The target is a stress responsive alpha-beta barrel protein from Rhodobacterales.

Target sequence: MILHCVFCNFSDEARAVEQHAVLSELRDFALSIRRCMSAEFGPNRDFEQKTQDYSYGFVLQFKDKDALDEYAKHPTHMALAARLVDLCVGGADSILVYDLEVED

Starting antibody Fv, with each chain numbered sequentially: VH: QVQLVQSGAEVKKPGASVKVSCKASGYTFTKYAIHWVRQAPGQGLEWMGYIFPALNLEKYAQNFQDRVTMTRDTSISTAYMELSRLRSDDTAVYYCARRDSLASDKLDSYWGQGTTVTVSS VL: DIVMSQSPSSLSASVGDRVTITCKSSQSVRYSRSGRNMFAWYQQKPGKSPKLLIYWGNKLQSGVPDRFSGSGSGTDFTLTISSLQPEDFATYYCQQFYRSWTFGQGTKLEIK

The two are predicted to dock like this:
């Protein structure tokens, strides 16, 4: 199992409705990938007050790296990723990605 | 230690294309965008765009959008910038550059040595 | 896009002088969530790649002498060199990195 974890900093100009729209479309597309097991997104509540930045994140669970690669190279994902990055301060320089290998 | 090493100088005729390479070492190539910046003789720095290898995502500055293509080969940790339909005013030094993640406390930037492209008839 | 305007375009000064270079952005480059300014200063010597001096508008890069300082926020930024040294004669660029990158046109600092 692979957890594809992505964290971003929405810019001051990014409207909440557009933030939710792009994340909802990414979730819906990820779940259309047969071996995508789950997709969640939400605000960073930062309960321990350690991140300060990184207002939102999403976590996608894939059966294996081949499923992640199918998602990542798909034209629909590339268009949605471009929309997401356009809403972020620092563009791609502010995107934080973790790919965690976890037990099934 | 982070290094960006660029391909050698090029001389081209108007109407040709040029492809500059930028080989990265000392870090995980796919985690950081590679930006391209050019500098004409006696002029300032002009941002051309970036490629983000992790998402296979390109973003181009508006005035280059119809002539520039940025690609990468993750197997050799190399980014490329190709500029087509060259004009004499494309004569410049072309840099690749990387910046640390904005999540970092320190925000280093790393620059290649530059590639001189001369366009002459 | 965000336009960066530097002043002056060129400057002649002597070793030991205090110099000030200003940069104005056409839009605020401050990110409200972090309070950080997406703004940097670079030094470039002839035939060399740009070198980062200051990031976040006021944070000195490691290895840069403390005679360099940055100040300002939002749209107005200042680079100050408190006592010029021979190695400081170069061209200086401001940069915003709020979403894309934009550089100021540069300030050439010459001896004399």
């Amino acid at each position: 199992m692979i957890l594809h974890c992505v964290f971003c900093n929405f810019s001051d100009e990014a409207r909440a409705v557009e933030q939710h729209a792009v994340l909802s479309e990414l979730r819906d597309f990820a779940l259309s990938i047969r071996r995508c097991m789950s997709a969640e997104f939400g605000p960073n509540r930062d309960f321990e007050q350690k991140t300060q930045d990184y207002s939102y994140g999403f976590v996608l669970q894939f059966k294996d790296k081949d499923a992640l690669d199918e998602y990542a190279k798909h034209p629909t994902h590339m268009a949605l990723a471009a929309r997401l990055v356009d809403l972020c301060v620092g563009g791609a320089d502010s995107i934080l990605v973790y790919d965690l290998e976890v037990e099934d | 230690q982070v290094q960006l090493v660029q391909s050698g100088a090029e001389v081209k005729k108007p109407g040709a294309s040029v492809k500059v390479s930028c080989k990265a070492s000392g870090y995980t190539f796919t985690k950081y965008a590679i930006h391209w910046v050019r500098q004409a003789p006696g002029q300032g720095l002009e941002w051309m765009g970036y490629i983000f290898p992790a998402l296979n995502l390109e973003k181009y500055a508006q005035n280059f959008q119809d002539r520039v293509t940025m690609t990468r080969d993750t197997s050799i940790s190399t980014a490329y910038m190709e500029l087509s339909r060259l004009r004499s005013d494309d004569t410049a030094v072309y840099y690749c550059a990387r910046r640390d993640s904005l999540a970092s406390d320190k925000l280093d930037s790393y620059w290649g040595q530059g590639t001189t492209v001369t366009v002459s008839s | 896009d965000i336009v960066m305007s530097q002043s002056p375009s060129s400057l002649s000064a002597s070793v030991g002088d205090r110099v000030t270079i200003t940069c104005k952005s056409s839009q605020s480059v401050r990110y409200s969530r972090s309070g950080r300014n997406m703004f940097a200063w670079y030094q470039q010597k002839p035939g060399k790649s740009p070198k980062l001096l200051i990031y976040w508008g006021n944070k000195l890069q490691s290895g840069v002498p403390d005679r360099f300082s940055g100040s300002g926020s939002g749209t107005d930024f200042t680079l100050t060199i408190s006592s010029l040294q021979p190695e400081d004669f170069a061209t200086y660029y401001c940069q915003q990195f709020y979403r894309s990158w934009t550089f100021g046109q540069g300030t050439k600092l010459e001896i004399k």

All structures and outcomes here come from computational prediction and assessment of the interface, not from measurement.

## Round 1

With heavy p.His35Ser and light p.Arg36Asp, the modelled interface deteriorates sharply, and the starting design stays. Originally, heavy His35 hydrogen-bonds to target Asp93, and light Arg36 forms a salt bridge with target Asp53. Shortening one side chain and reversing the other's charge plausibly disrupts both pairings, but the variant cannot be placed reliably, so its contacts are unknown.

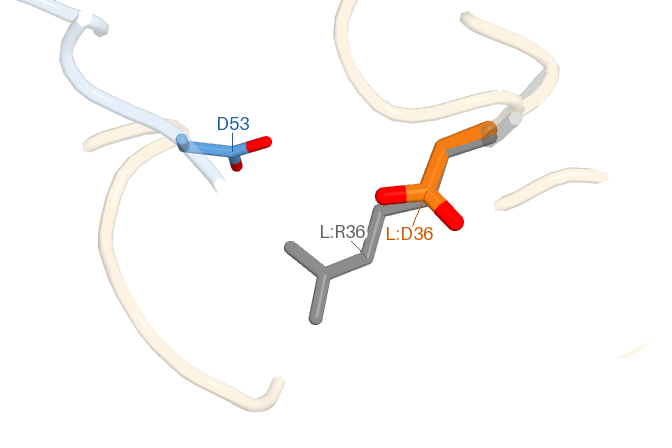
Light p.Arg36Asp near target Asp53, with the variant laid onto the earlier pose (old side chain gray, new orange, target blue). The close-ups each come from a single predicted structure, whose polar contacts are dashed; some don't hold up in repeat predictions, and the text doesn't count them.

## Round 2

Heavy p.Tyr50Arg and p.Phe52Met leave the modelled interface essentially unchanged and are not kept. Heavy Arg50 still rests against target Ala92 but lacks the tyrosine's hydrogen bond to its backbone. Heavy Met52 exchanges target Ile95 for Val85, and this new hydrophobic contact may offset the losses.

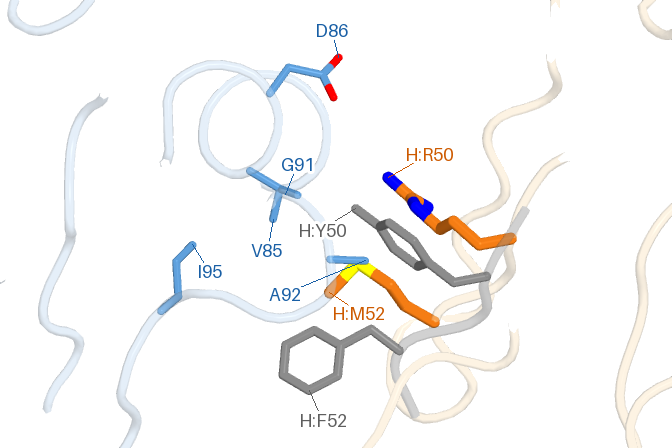
Heavy p.Tyr50Arg and p.Phe52Met beside target Val85, Ala92 and Ile95.

## Round 3

Heavy p.Ser101Asn and p.Asp105Lys improve the modelled interface, and both carry forward. Where serine only grazes the target, the longer amide of heavy Asn101 hydrogen-bonds to target Tyr54 and the backbones of Asp93 and Ile95, and packs against Ser94. Heavy position 105 makes no stable contact in either form, so asparagine is the likelier contributor, although it is not tested alone.

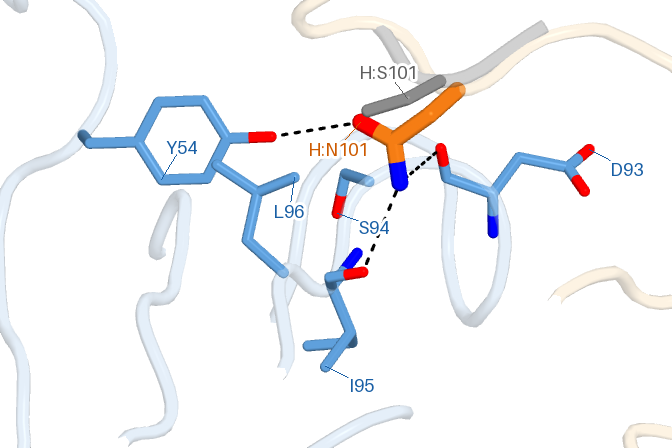
Heavy p.Ser101Asn among target Tyr54, Asp93, Ser94 and Ile95.

## Round 4

After light p.Arg30Tyr and p.Tyr31His, the modelled interface improves, making this the best design so far. Light His31 keeps the hydrogen bond to the target Phe10 backbone and the packing against Ser11 and Val89, while shedding tyrosine's other contacts. Light position 30 only brushes target Asp12, before and after. A smaller residue may let the partners settle differently, since heavy Phe52 now meets target Ile95.

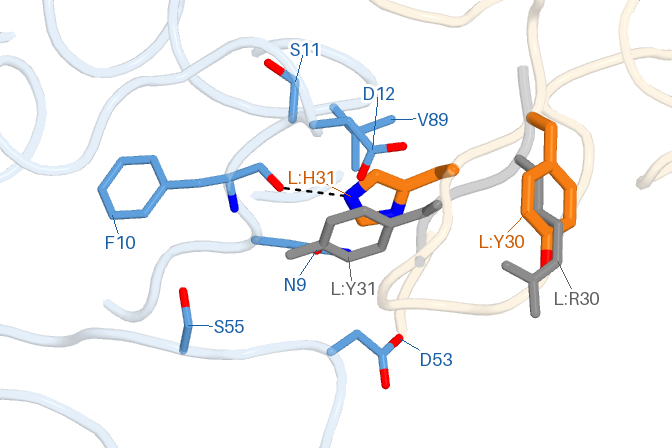
Light p.Arg30Tyr and p.Tyr31His near target Phe10, Ser11, Asp12 and Val89.

## Round 5

Heavy p.His35Ala and p.Asn56Ser cause a large deterioration of the modelled interface and are discarded. Alanine cannot supply the histidine's hydrogen bond to target Asp93, and serine loses the asparagine's bond to the target Ala72 backbone. Either missing polar anchor could be responsible.

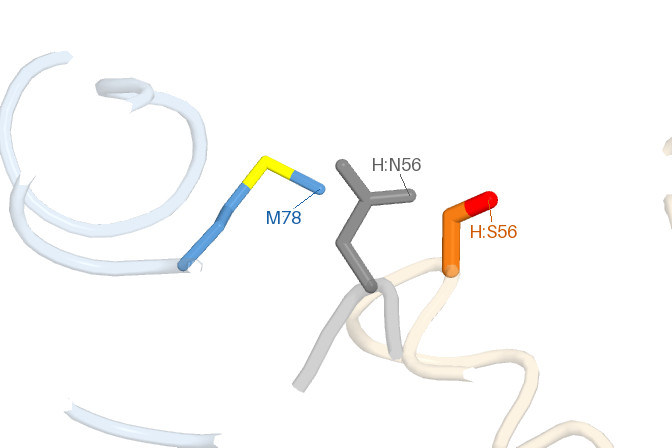
Heavy p.Asn56Ser near target Met78, with the old binder laid onto the new pose.

## Round 6

When heavy p.Asn56Thr accompanies light p.Tyr30Pro, the modelled interface deteriorates, so neither stays. Heavy Thr56 touches target Ala72 without bonding to its backbone. Light Pro30 has little contact itself, but neighbouring His31 loses its bond to target Phe10, perhaps because proline constrains the loop.

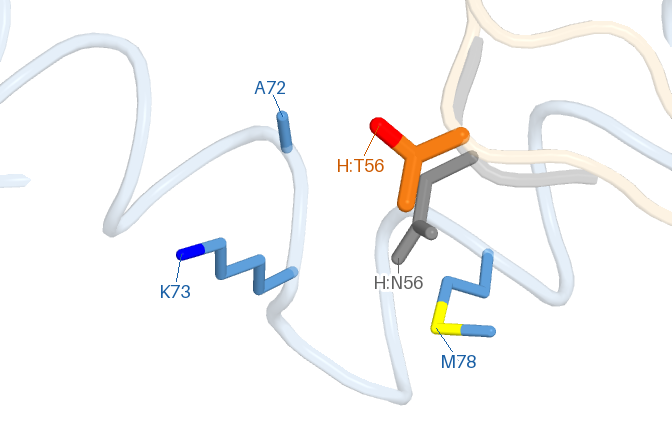
Heavy p.Asn56Thr beside target Ala72, Lys73 and Met78.

## Round 7

Heavy p.Leu102Arg and light p.His31Tyr make the modelled interface deteriorate and are dropped. Heavy Leu102 pairs backbone to backbone with target Asp93, whereas arginine engages target Tyr54, Ile95 and Leu96, and adjacent heavy Asn101 rearranges its hydrogen bonds. Light Tyr31 regains broader packing, so touching more residues does not guarantee a better result.

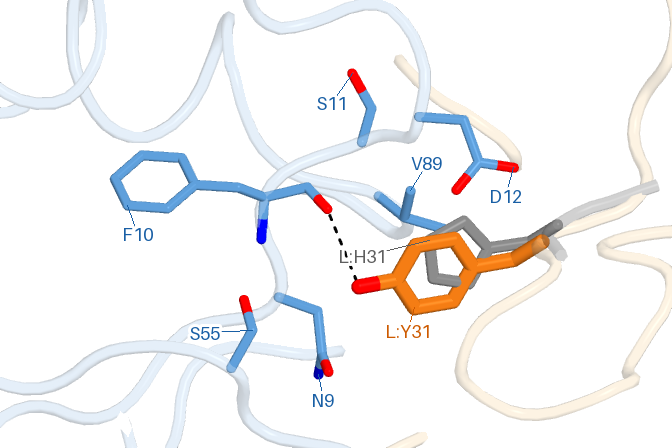
Light p.His31Tyr among target Asn9, Phe10, Asp12 and Val89.

## Round 8

With heavy p.Asn101Ser and p.Leu102Val, the modelled interface holds about level, and the best design so far stands. Of the asparagine's hydrogen bonds, serine retains only the one to the target Asp93 backbone. Valine preserves leucine's contacts and adds target Gly90, which may compensate.

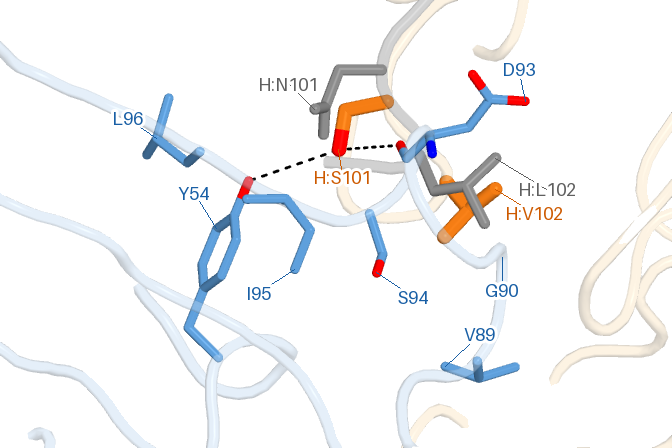
Heavy p.Asn101Ser and p.Leu102Val near target Tyr54, Gly90 and Asp93.

## Round 9

At the same positions, heavy p.Asn101Pro and p.Leu102Asp bring a deterioration of the modelled interface and are set aside. Proline has no hydrogen-bond donor to replace the asparagine's amide. Aspartate keeps the backbone bond to target Asp93 but loses leucine's packing, and its charge may be unwelcome beside that acidic residue.

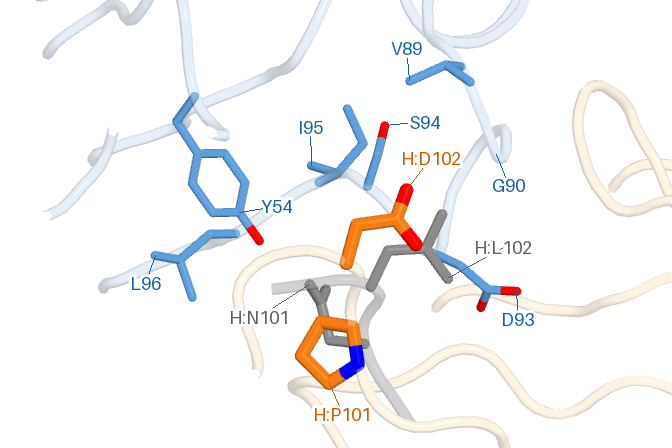
Heavy p.Asn101Pro and p.Leu102Asp near target Tyr54, Asp93 and Ser94.

## Round 10

Following heavy p.Arg99Lys and light p.Trp101Ser, the modelled interface deteriorates, and both are rejected. The original residues only skim target Asp93; lysine does likewise, while serine makes no lasting contact. These small differences explain little, although the bulky tryptophan may help support the surrounding loops.

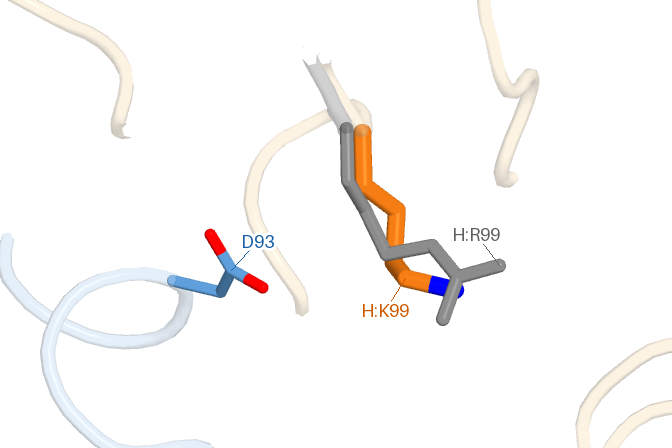
Heavy p.Arg99Lys beside target Asp93.

## Round 11

Heavy p.Lys31Val and light p.His31Gln improve the modelled interface and join the best design so far. Light Gln31 gives up packing against target Ser11 but keeps the Phe10 backbone bond and adds a hydrogen bond to Asn9. Light Arg33 and Trp101 also gain bonds, to target Phe10 and Asp93 respectively. Heavy Val31 merely grazes target Val97, so the richer polar network seems the likelier explanation.

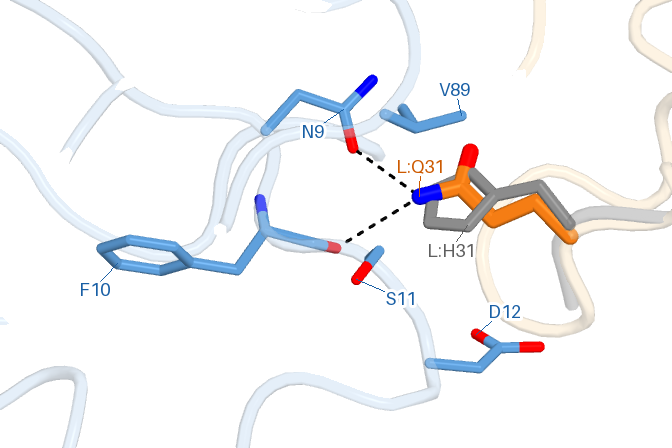
Light p.His31Gln beside target Asn9, Phe10 and Val89.

## Round 12

Heavy p.Asn101His and light p.Gln31His make no appreciable difference to the modelled interface and are not adopted. Heavy His101 retains the bond to the target Ile95 backbone and packing against Leu96, but loses the bonds to Tyr54 and Asp93. Light His31 loses the bond to target Asn9. The contacts do not explain why these losses are tolerated.

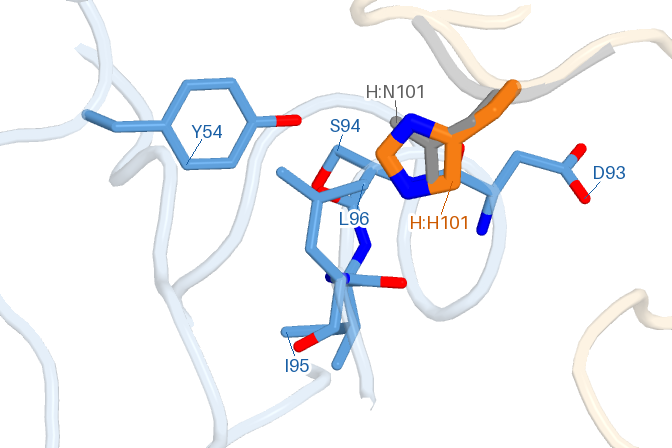
Heavy p.Asn101His among target Tyr54, Ile95 and Leu96.

## Round 13

With heavy p.His35Lys and light p.Phe97His, the modelled interface deteriorates severely, and neither substitution survives. Lysine replaces the hydrogen bond to target Asp93 with a salt bridge, yet light Trp101 loses its bond to that aspartate and heavy Tyr50 its bond to target Ala92. Light position 97 remains marginal to target Gly90. Geometry may matter more here than complementary charge, although the light substitution could also contribute.

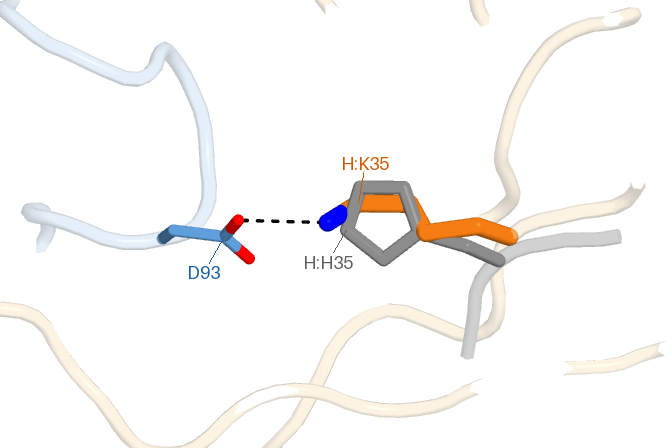
Heavy p.His35Lys beside target Asp93.

## Round 14

Combining heavy p.Ala54Leu and p.Asn101Ser makes the modelled interface deteriorate greatly, so the pair is dropped. Heavy Ala54 packs against target Val97; leucine loses this contact, while heavy Phe52 releases target Ile95 and heavy Asn56 releases target Ala72. Serine also forfeits the asparagine's hydrogen bonds. Because serine is tolerated alongside valine in round 8, excess bulk at heavy position 54 is a plausible cause.

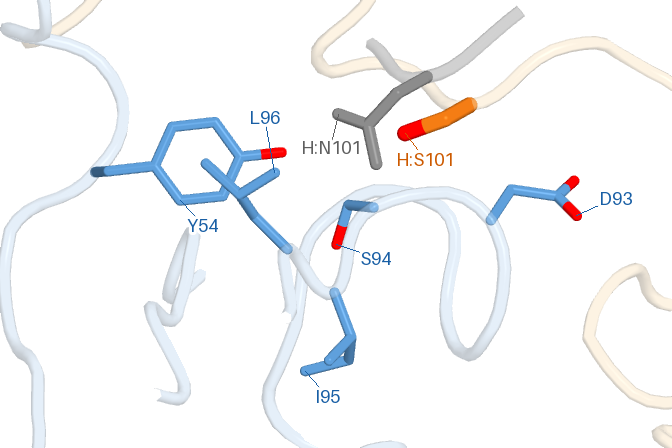
Heavy p.Asn101Ser near target Tyr54, Asp93 and Ile95.

## Round 15

Under heavy p.Phe52Tyr and p.Leu55Ile, the modelled interface deteriorates, and the best design so far is retained. Heavy Tyr52 keeps target Ala92 but loses Ile95 and Val97, a hydrophobic patch that may suit its hydroxyl poorly. Heavy Ile55 brushes less of the target than leucine does, and neighbouring Ala54 and Asn56 lose their contacts, suggesting that the whole loop shifts.

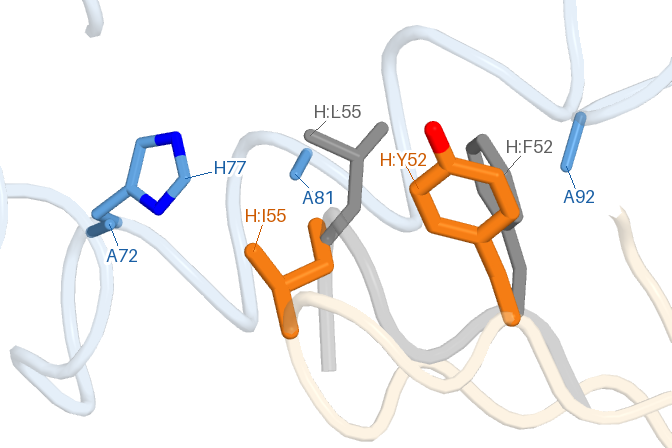
Heavy p.Phe52Tyr and p.Leu55Ile near target Ala72, His77, Ala81 and Ala92, with the old binder laid onto the new pose.

## Round 16

Heavy p.Leu102Asp and light p.Ser32Pro lead the modelled interface to deteriorate and are not kept. Aspartate gains hydrogen bonds to target Asn9, Tyr54 and Ser94 but abandons leucine's backbone pairing with Asp93. Proline, lacking both a hydroxyl and a backbone NH, loses serine's bonds to target Asp12. The new bonds apparently cannot make up for those lost.

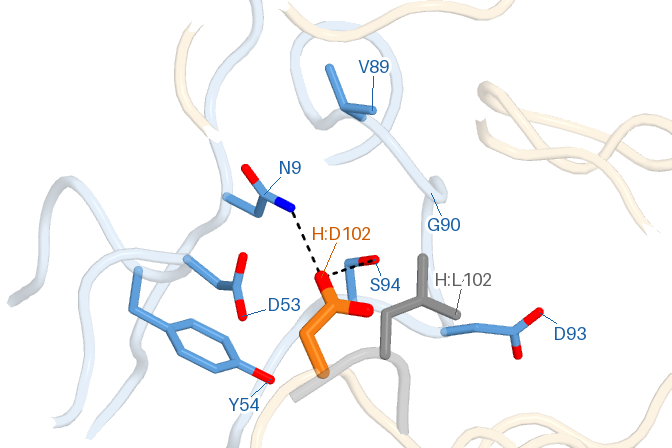
Heavy p.Leu102Asp among target Asn9, Tyr54, Asp93 and Ser94.

## The resulting design

The best design overall comes from round 11, and its confidently predicted interface is greatly improved over the start. It carries heavy p.Lys31Val, p.Ser101Asn and p.Asp105Lys, with light p.Arg30Tyr and p.Tyr31Gln.

Final sequence: VH: QVQLVQSGAEVKKPGASVKVSCKASGYTFTVYAIHWVRQAPGQGLEWMGYIFPALNLEKYAQNFQDRVTMTRDTSISTAYMELSRLRSDDTAVYYCARRDNLASKKLDSYWGQGTTVTVSS VL: DIVMSQSPSSLSASVGDRVTITCKSSQSVYQSRSGRNMFAWYQQKPGKSPKLLIYWGNKLQSGVPDRFSGSGSGTDFTLTISSLQPEDFATYYCQQFYRSWTFGQGTKLEIK

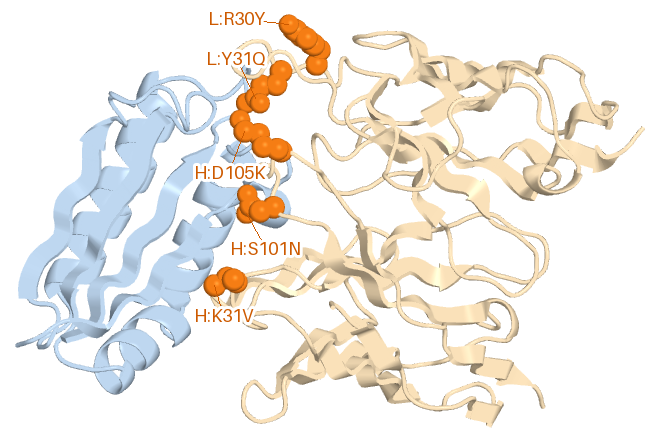
The final complex, with the target pale blue, the binder pale orange and side chains that differ from the start as orange spheres.

## What the target wants

Because substitutions come in pairs, preferences at single positions remain inferences. Around target Asp93, the predictions favor well-placed hydrogen-bond donors: heavy His35, light Trp101 and heavy Asn101, though histidine or serine can replace the last in some combinations. Heavy position 102 suits leucine or valine, with its backbone bonded to that aspartate.

Against the target's hydrophobic Ala92, Ile95 and Val97, they favor heavy Phe52 and a small Ala54, with heavy Asn56 reaching the target Ala72 backbone. Along target Asn9 to Glu13, they favor glutamine or histidine at light position 31, beside light Ser32. Light Tyr98 also engages this stretch, and salt bridges join light Arg36 to target Asp53 and heavy Lys59 to target Asp86.

The predictions disfavor replacing heavy His35, enlarging heavy Ala54, placing a charge at heavy position 102, or introducing proline at the loop positions tested.